The site on this ImmA/IrrE family metallo-endopeptidase from Actinomyces posed a problem of mixed chemistry. Backbone groups able to form hydrogen bonds lay among nonpolar side chains, several histidines and charges of both signs. A minibinder of 65 residues had to complement this varied surface while keeping its own fold.

Target sequence: MPRPTLDALLSHCEAQGVAVTWAPLPAGWEGAWHRRRRTIYLDPCLADWQAVPVLLHEMTHAHLDHDGHQGPAVERRIDEAVARTLLDHHQVARAEAAVGHHLGALAAELDVPVWVIEAWHRTLRAGRHMEGLRQVPPPA

Starting binder sequence: MEREHGSITASDAVRDLAEGEITVNDLVILLKVMNDPTPEELEELFAKHGVDEETRREVMELLAR

Predicted structure:
Amino acid sequence: MPRPTLDALLSHCEAQGVAVTWAPLPAGWEGAWHRRRRTIYLDPCLADWQAVPVLLHEMTHAHLDHDGHQGPAVERRIDEAVARTLLDHHQVARAEAAVGHHLGALAAELDVPVWVIEAWHRTLRAGRHMEGLRQVPPPA
Amino acid sequence: MEREHGSITASDAVRDLAEGEITVNDLVILLKVMNDPTPEELEELFAKHGVDEETRREVMELLAR
């Protein structure tokens, strides 16, 4: 299954009544979900490939109808869900074979931010990577 | 680096300021982005989270810009 494009995600948000707006955020913030306004805010400096994982993260808050801070464990689990949406076991294995295990090299090879790779690795350590792979077919 | 600021409210942002987790400028940015709360609600949040009067004045001054 190919990765969702930014345009596809924006269309999904519109269909769900979720506004997406580009606006300056505090330094180090890339996105935010505000339940009362039903609006996702994205840092306007993000390139599209960076915006896709961030938007998926905020869309998860919106889907779960979160209202305010959720704590580190919930945030990590959302990042893991984003990683499982964007990556699969075969894609990652091929990237590791091609460029090794350094996070920066993997992020460049897989075209995702480093935090997505970190979240993927957490799923492996916890055994949660199989939640999206229970019926994964063998390589062709 | 952990990313903690996905889901936000004005109350959480004011608490974060009071606890030193964000700056006054960070709060002002967030309040402008959310376009929430009303000035009356903001004063209640300042009181609830123990924000001192000097800091409250600084926030209000920056919001007025």

Every structure and every verdict on binding here came from prediction, not measurement. In the starting model, a short binder strand ran alongside target Trp33 and the loop carrying target His69. The binder's first helix also met His69, while its second helix lay against target Leu25, Pro26, Trp29 and Tyr41. Each round made substitutions in the best binder so far, called the baseline, and they were carried forward only if the variant ranked better.

## Round 1: Glu4 and Asp12

Glu4 to Trp in the strand, with Asp12 to Lys in the first helix, ranked far worse than the baseline. Glu4 had no lasting partner, whereas Asp12 had rested on target His69 and hydrogen bonded to its backbone. The variant could not be placed reliably on the target. Either the bulky indole or the reversed charge may have been responsible.

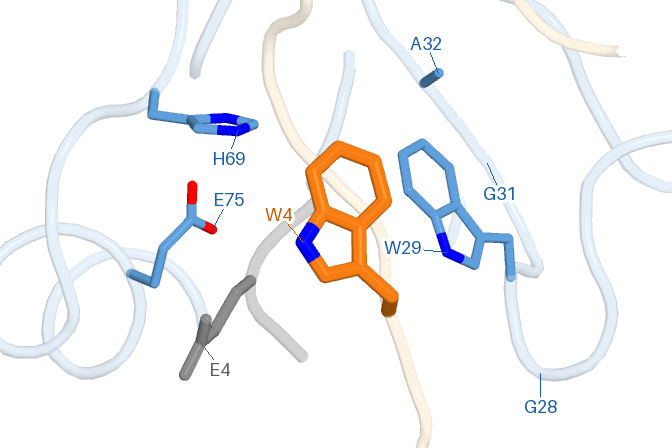
Glu4 to Trp, laid onto the baseline pose, with the old side chain gray, the new one orange and target residues, including Gly28, Trp29 and Gly31, blue. Dashes in these pictures mark polar contacts in a single prediction; some don't hold up in repeat predictions, and the text doesn't count them.

## Round 2: Gly6 and Ser7

With Gly6 to Val and Ser7 to Ile, predicted binding was greatly reduced. These strand residues had made main-chain hydrogen bonds to target Trp33 and His69 respectively, and Ser7 had also bonded to the backbone of target His66 and Gly68. No dependable complex emerged. Two branched side chains may have crowded this close approach, and isoleucine offered no hydroxyl.

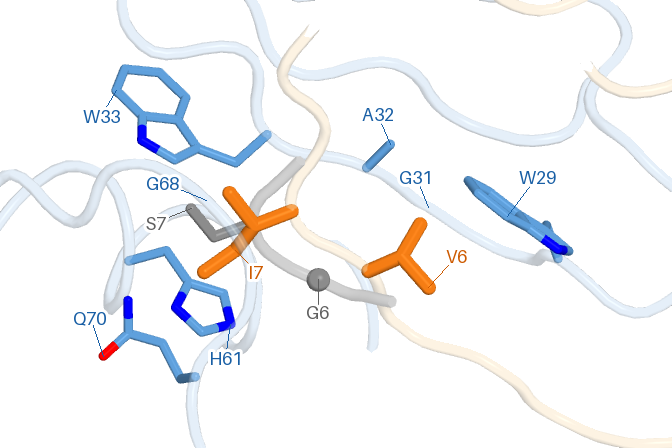
Gly6 to Val and Ser7 to Ile, near target Trp29, Trp33, His61 and Gly68.

## Round 3: Val33

Val33 to Trp, in the second helix, scored far below the baseline. Valine had nestled against target Leu25 and Tyr41, with its backbone hydrogen bonded to the tyrosine. With tryptophan, the binding arrangement became uncertain. Although the patch was largely nonpolar, it probably lacked room for a double ring.

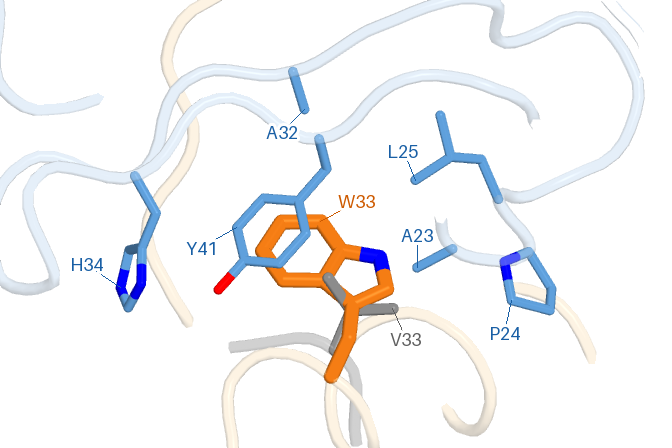
Val33 to Trp, beside target Ala23, Leu25, His34 and Tyr41.

## Round 4: Ser7

Ser7 to Arg was predicted to be strongly deleterious. Serine had fitted against target His61 and Gly68 while hydrogen bonding to the backbone of the adjoining target loop. The variant had no trustworthy bound position, suggesting that a long, charged chain could not occupy the same niche.

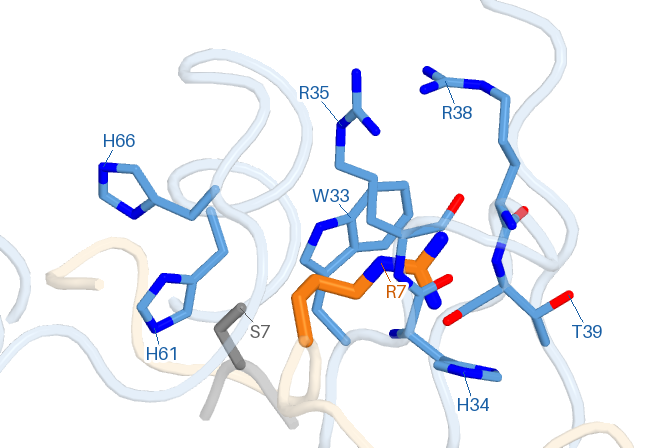
Ser7 to Arg, laid onto the baseline pose, with target Trp33, His34, His61 and His66.

## Round 5: Arg3 and Leu30

Combining Arg3 to Ile with Leu30 to Arg sharply reduced predicted binding. Arg3, just before the strand, had formed a salt bridge with target Asp79 and leaned on Trp115. Leu30, in the second helix, had covered target Pro26 and Trp29. The pair removed a matched charge and put a new one at a nonpolar contact. Either could explain why no convincing complex was found.

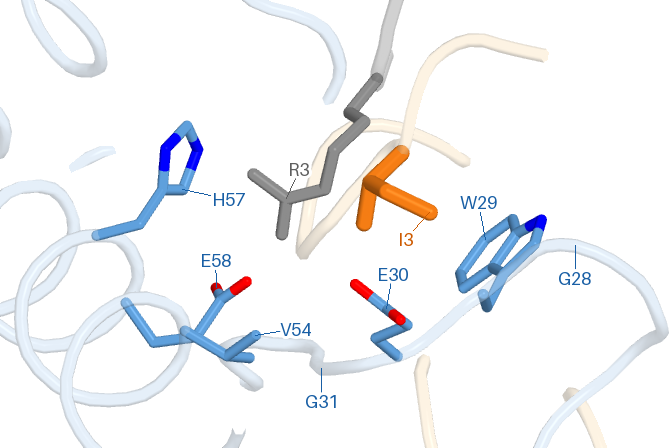
Arg3 to Ile, with target Trp29, Glu30, His57 and Glu58.

## Round 6: Ile8 and Asp36

Two loop substitutions, Ile8 to Gln and Asp36 to Glu, together ranked far worse. Ile8 had touched target Trp29 and Ala32, while Asp36 had a hydrogen bond to target His34 and a salt bridge to target Arg36. The new contacts could not be read with confidence. Glutamine may have been too polar, or glutamate's extra carbon may have misplaced the charge.

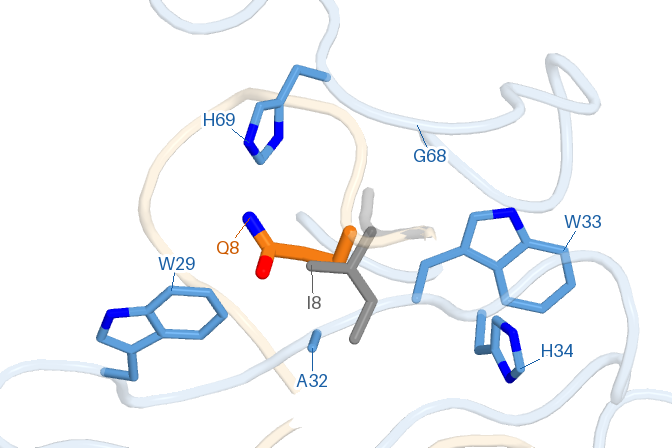
Ile8 to Gln, laid onto the baseline pose, near target Trp29, Ala32 and Trp33.

## Round 7: Leu30

Leu30 to Ile scored far below the baseline. Leucine had lain across target Pro26 and Trp29, but its isomer gave no reliable bound model. Isoleucine branches closer to the backbone, which may have shortened its reach toward those rings or suited the helix less well. Similar hydrophobicity did not make the two interchangeable.

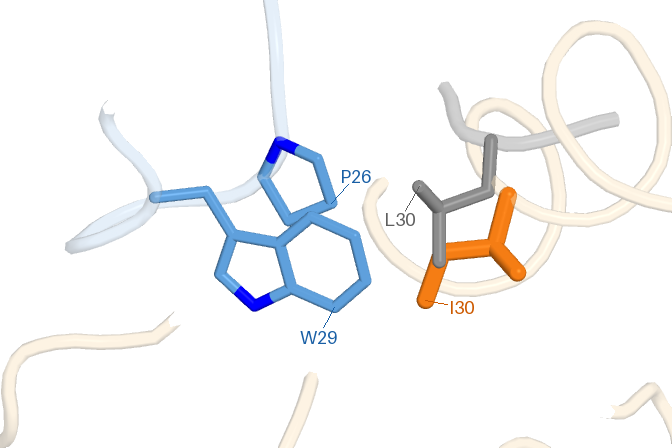
Leu30 to Ile, with target Pro26 and Trp29.

## Round 8: Ser7

Predicted binding fell steeply with Ser7 to Gln. Serine's hydrogen bonds to the backbone of target His66 and Gly68 gave way to a poorly defined complex. Glutamine can also form hydrogen bonds, but it carries its polar group farther out, so the difficulty was probably length, as with arginine.

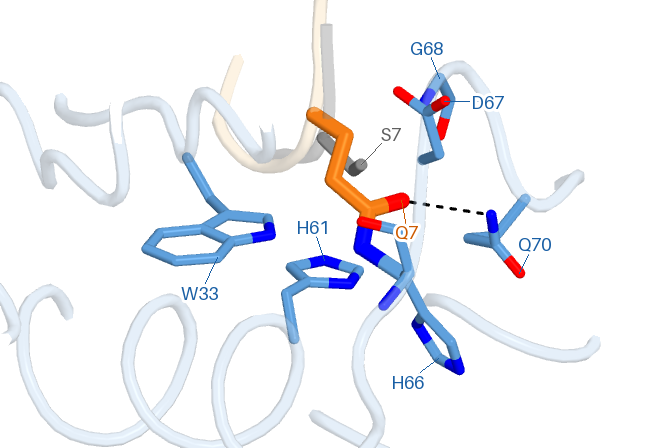
Ser7 to Gln, among target Trp33, His61, His66 and Gly68.

## Round 9: Arg3 and Asp12

Arg3 to Ala together with Asp12 to Glu ranked worse than the baseline. Alanine lost the contacts with target Asp79 and Trp115 and only grazed Gly28. Glu12 kept the bond to the backbone of target His69 and added contact with Gly68. Binder Ser7 meanwhile gained contact with target Trp33 but lost its bond to His66. The missing salt bridge was a plausible cause, though this round did not isolate it.

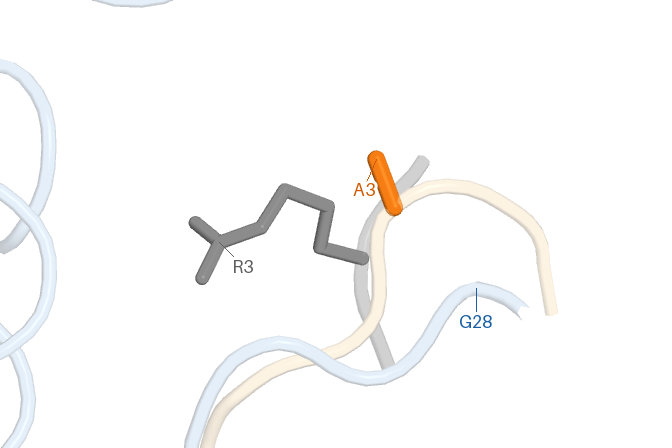
Arg3 to Ala near target Gly28, with the old binder laid onto the new pose.

## Round 10: Arg3 and Ser7

The pairing of Arg3 to Tyr and Ser7 to Gly was predicted to be highly deleterious. No credible placement resulted. Tyrosine could not replace arginine's charge opposite target Asp79, and glycine lacked the hydroxyl that had bonded to the target loop. Smallness alone may not have sufficed at position 7, although the other substitution could also explain the loss.

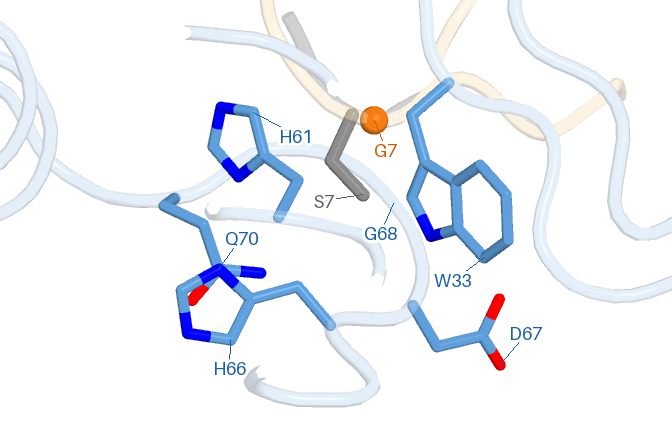
Ser7 to Gly, with target Trp33, His61, His66 and Gly68.

## Round 11: Ile8 and Val33

Ile8 to Ser with Val33 to Leu scored far below the baseline. The bound geometry was left unresolved. Serine removed most of the nonpolar surface that had met target Trp29 and Ala32, while leucine added bulk beside target Leu25 and Tyr41. One contact may have been underfilled, or the other overfilled.

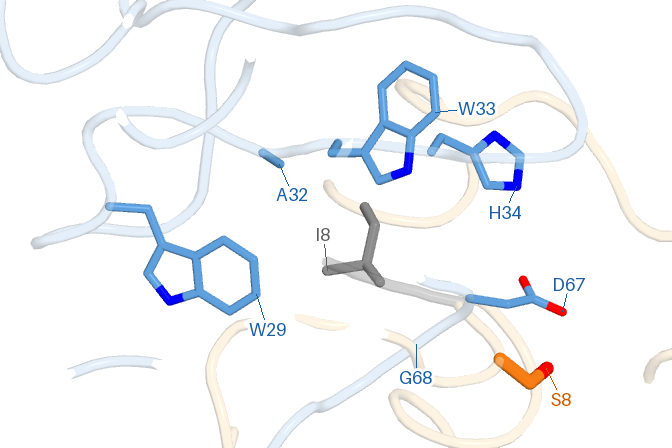
Ile8 to Ser, laid onto the baseline pose, beside target Trp29, Ala32 and Trp33.

## Round 12: Asp12 and Val33

A variant carrying Asp12 to Tyr and Val33 to Trp ranked far worse. Large rings replaced the compact residues that had met target His69 and Tyr41, and the binder could not be positioned with confidence. The tryptophan had produced a similar outcome alone, so little could be learned about the tyrosine. The starting design remained the baseline.

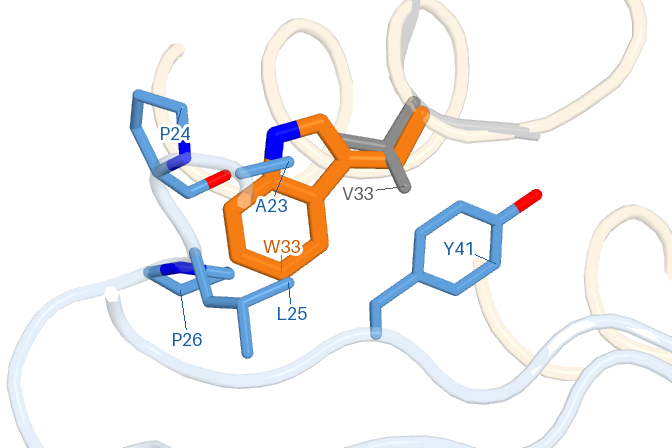
Val33 to Trp, laid onto the baseline pose, with target Ala23, Leu25, Pro26 and Tyr41.

## Round 13: Glu4

Glu4 to Lys improved predicted binding and was carried forward. Where glutamate had made no stable contact, lysine lay against target Trp29 and formed main-chain hydrogen bonds with target Gly28 and Glu30. Binder His5 also gained a hydrogen bond to target His57, and binder Asn35 a contact with target Arg37.

Lysine made no salt bridge of its own. Replacing a negative charge with a positive one near target Glu30 may instead have let the strand settle closer and extend its backbone pairing.

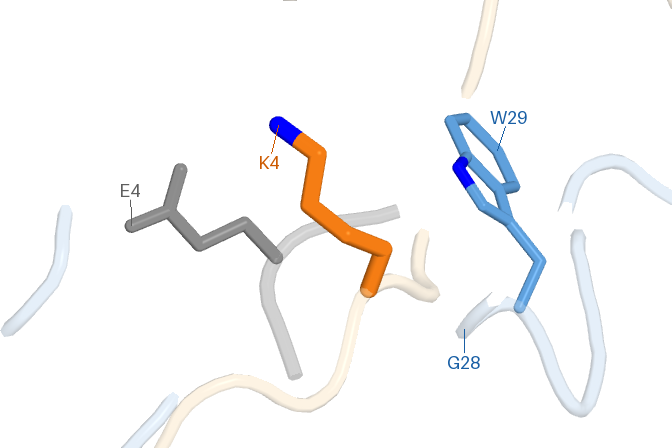
Glu4 to Lys beside target Gly28 and Trp29, with the old binder laid onto the new pose.

## Round 14: His5 and Leu30

His5 to Arg with Leu30 to Phe scored above the Lys4 baseline, and both were kept. Arg5 gave up the hydrogen bond to target His57 but still touched it, formed salt bridges with target Glu30 and Asp79, and reached Trp115. Binder Arg3 surrendered Asp79 and Trp115 and moved against Glu30. Binder Met1 picked up target Ala27 and Gly28, while Ser7 lost its bond to target His66.

Phe30 retained leucine's partners, target Pro26 and Trp29, plausibly because it too branches away from the backbone. The gain could have come from the salt bridges, the aromatic ring or both.

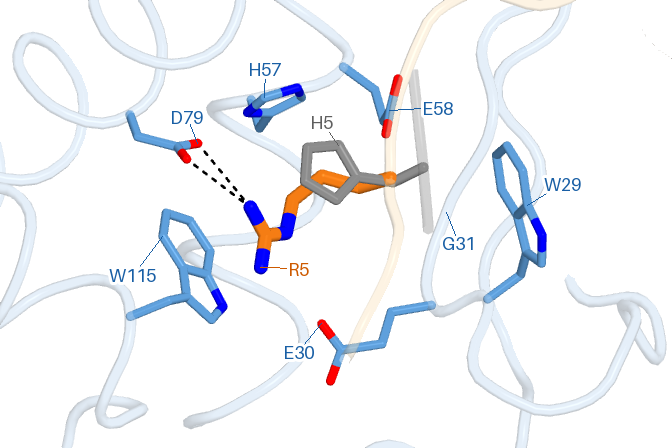
His5 to Arg, with target Glu30, His57, Asp79 and Trp115.

## Round 15: Gly6 and Thr9

Gly6 to Ser and Thr9 to Arg together greatly reduced predicted binding. Ser6 preserved the backbone's bonds to target Gly31, Trp33 and Glu58 and added contact with Trp29. Arg9, in the following loop, formed a salt bridge with target Asp67, which threonine had merely touched. Elsewhere, binder Arg5 gained target Val54, Met1 lost target Ala27 and Gly28, and Ser7 lost its close fit against target Gly68. These modest shifts did not readily explain so large a drop.

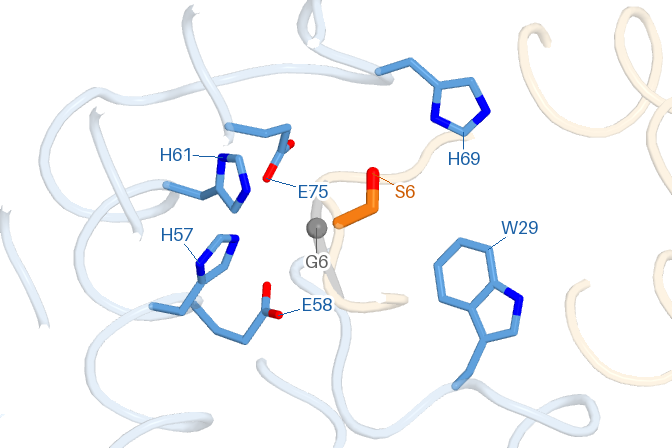
Gly6 to Ser, among target Trp29, His57, Glu58 and His61.

## Round 16: Asp36

Asp36 to Gln was predicted to be deleterious. Aspartate had hydrogen bonded to target His34 and paired with target Arg36, whereas glutamine held no lasting contact. Binder Asn35 also lost its bond to target Arg37, and Met1 its contacts with target Ala27 and Gly28. A short, negative side chain probably helped tether this loop to the target's basic patch.

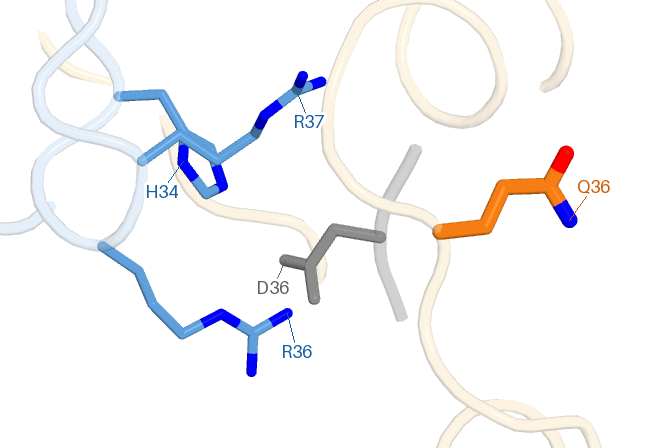
Asp36 to Gln, near target His34, Arg36 and Arg37.

## Round 17: Met34 and Pro37

Met34 to Leu plus Pro37 to Val ranked better and became the baseline. Leucine, at the end of the second helix, kept methionine's contacts with target His34 and Arg37, and position 37 had no steady partner before or after. Target Arg36 gained a hydrogen bond from the backbone of binder Asp36 but lost a salt bridge with binder Glu41. Removing proline may have let the loop adjust, but the contacts gave no clear explanation.

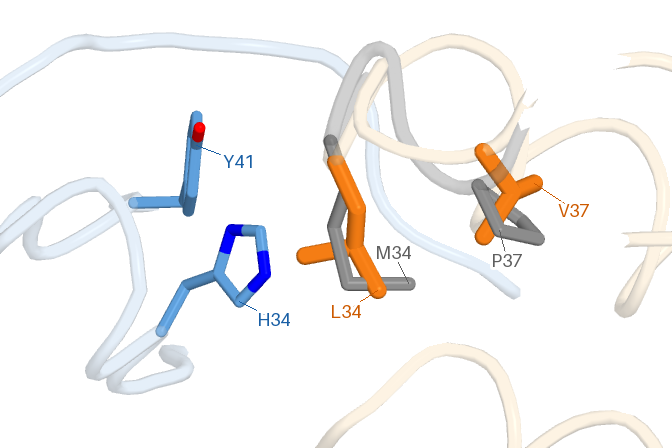
Met34 to Leu and Pro37 to Val, with target His34 and Tyr41.

## Round 18: Asp12

Asp12 to Ser scored far below the baseline. Aspartate had rested on target Gly68 and His69 and bonded to the latter's backbone, while serine only brushed His69. Binder Ser7 also lost a hydrogen bond to His69 and its contact with target Trp33, and binder Ile8 parted from His69. Asp12 therefore seemed to support a network extending beyond its own contacts.

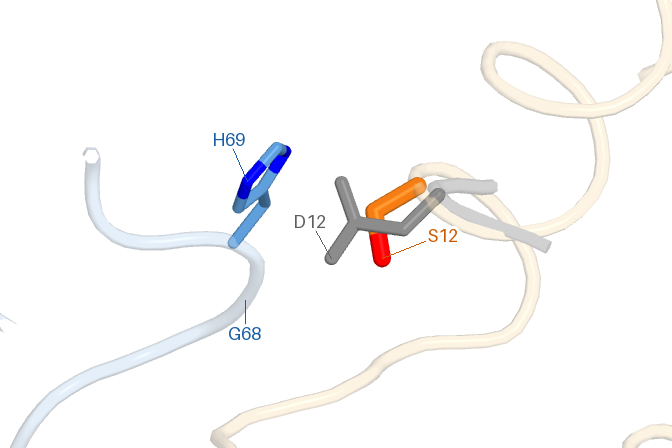
Asp12 to Ser, beside target Gly68 and His69.

## The resulting design

The best design was that of round 17, carrying Glu4 to Lys, His5 to Arg, Leu30 to Phe, Met34 to Leu and Pro37 to Val. It ranked far better than the start, with a confidently predicted interface.

Final binder sequence: MERKRGSITASDAVRDLAEGEITVNDLVIFLKVLNDVTPEELEELFAKHGVDEETRREVMELLAR

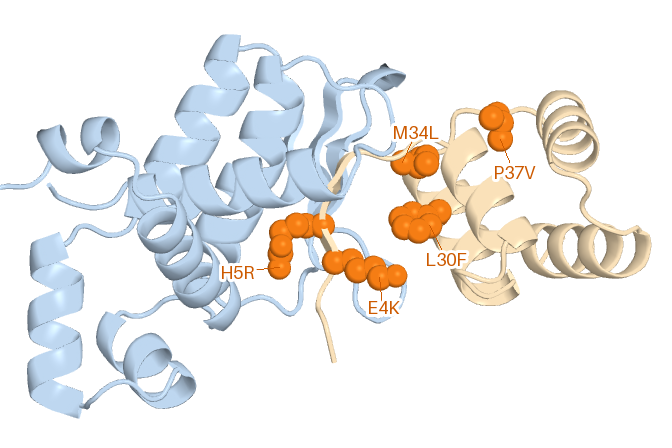
The final complex, with the target pale blue, the binder pale orange and side chains that differ from the start as orange spheres.

## What the predictions favored

The predictions favored a binder strand paired with the target's backbone, with positive side chains at positions 4 and 5 near the target's acidic residues. Lys4 was beneficial alone, while Arg5, bridging target Glu30 and Asp79, was tested only with Phe30. Ser7 supplied a short hydroxyl and Asp12 a carboxylate for the target's His69 loop. Tiny Gly6 and nonpolar Ile8 were also retained, though only paired substitutions tested them.

On the second helix, the preferred residues were leucine or phenylalanine at position 30, over target Pro26 and Trp29, a compact valine at 33, against target Tyr41, and a nonpolar side chain at 34. Just beyond, Asp36 matched target His34 and Arg36. The clearest things to avoid were long side chains at position 7, isoleucine at 30, tryptophan at 33, and loss of the carboxylate at 12 or 36.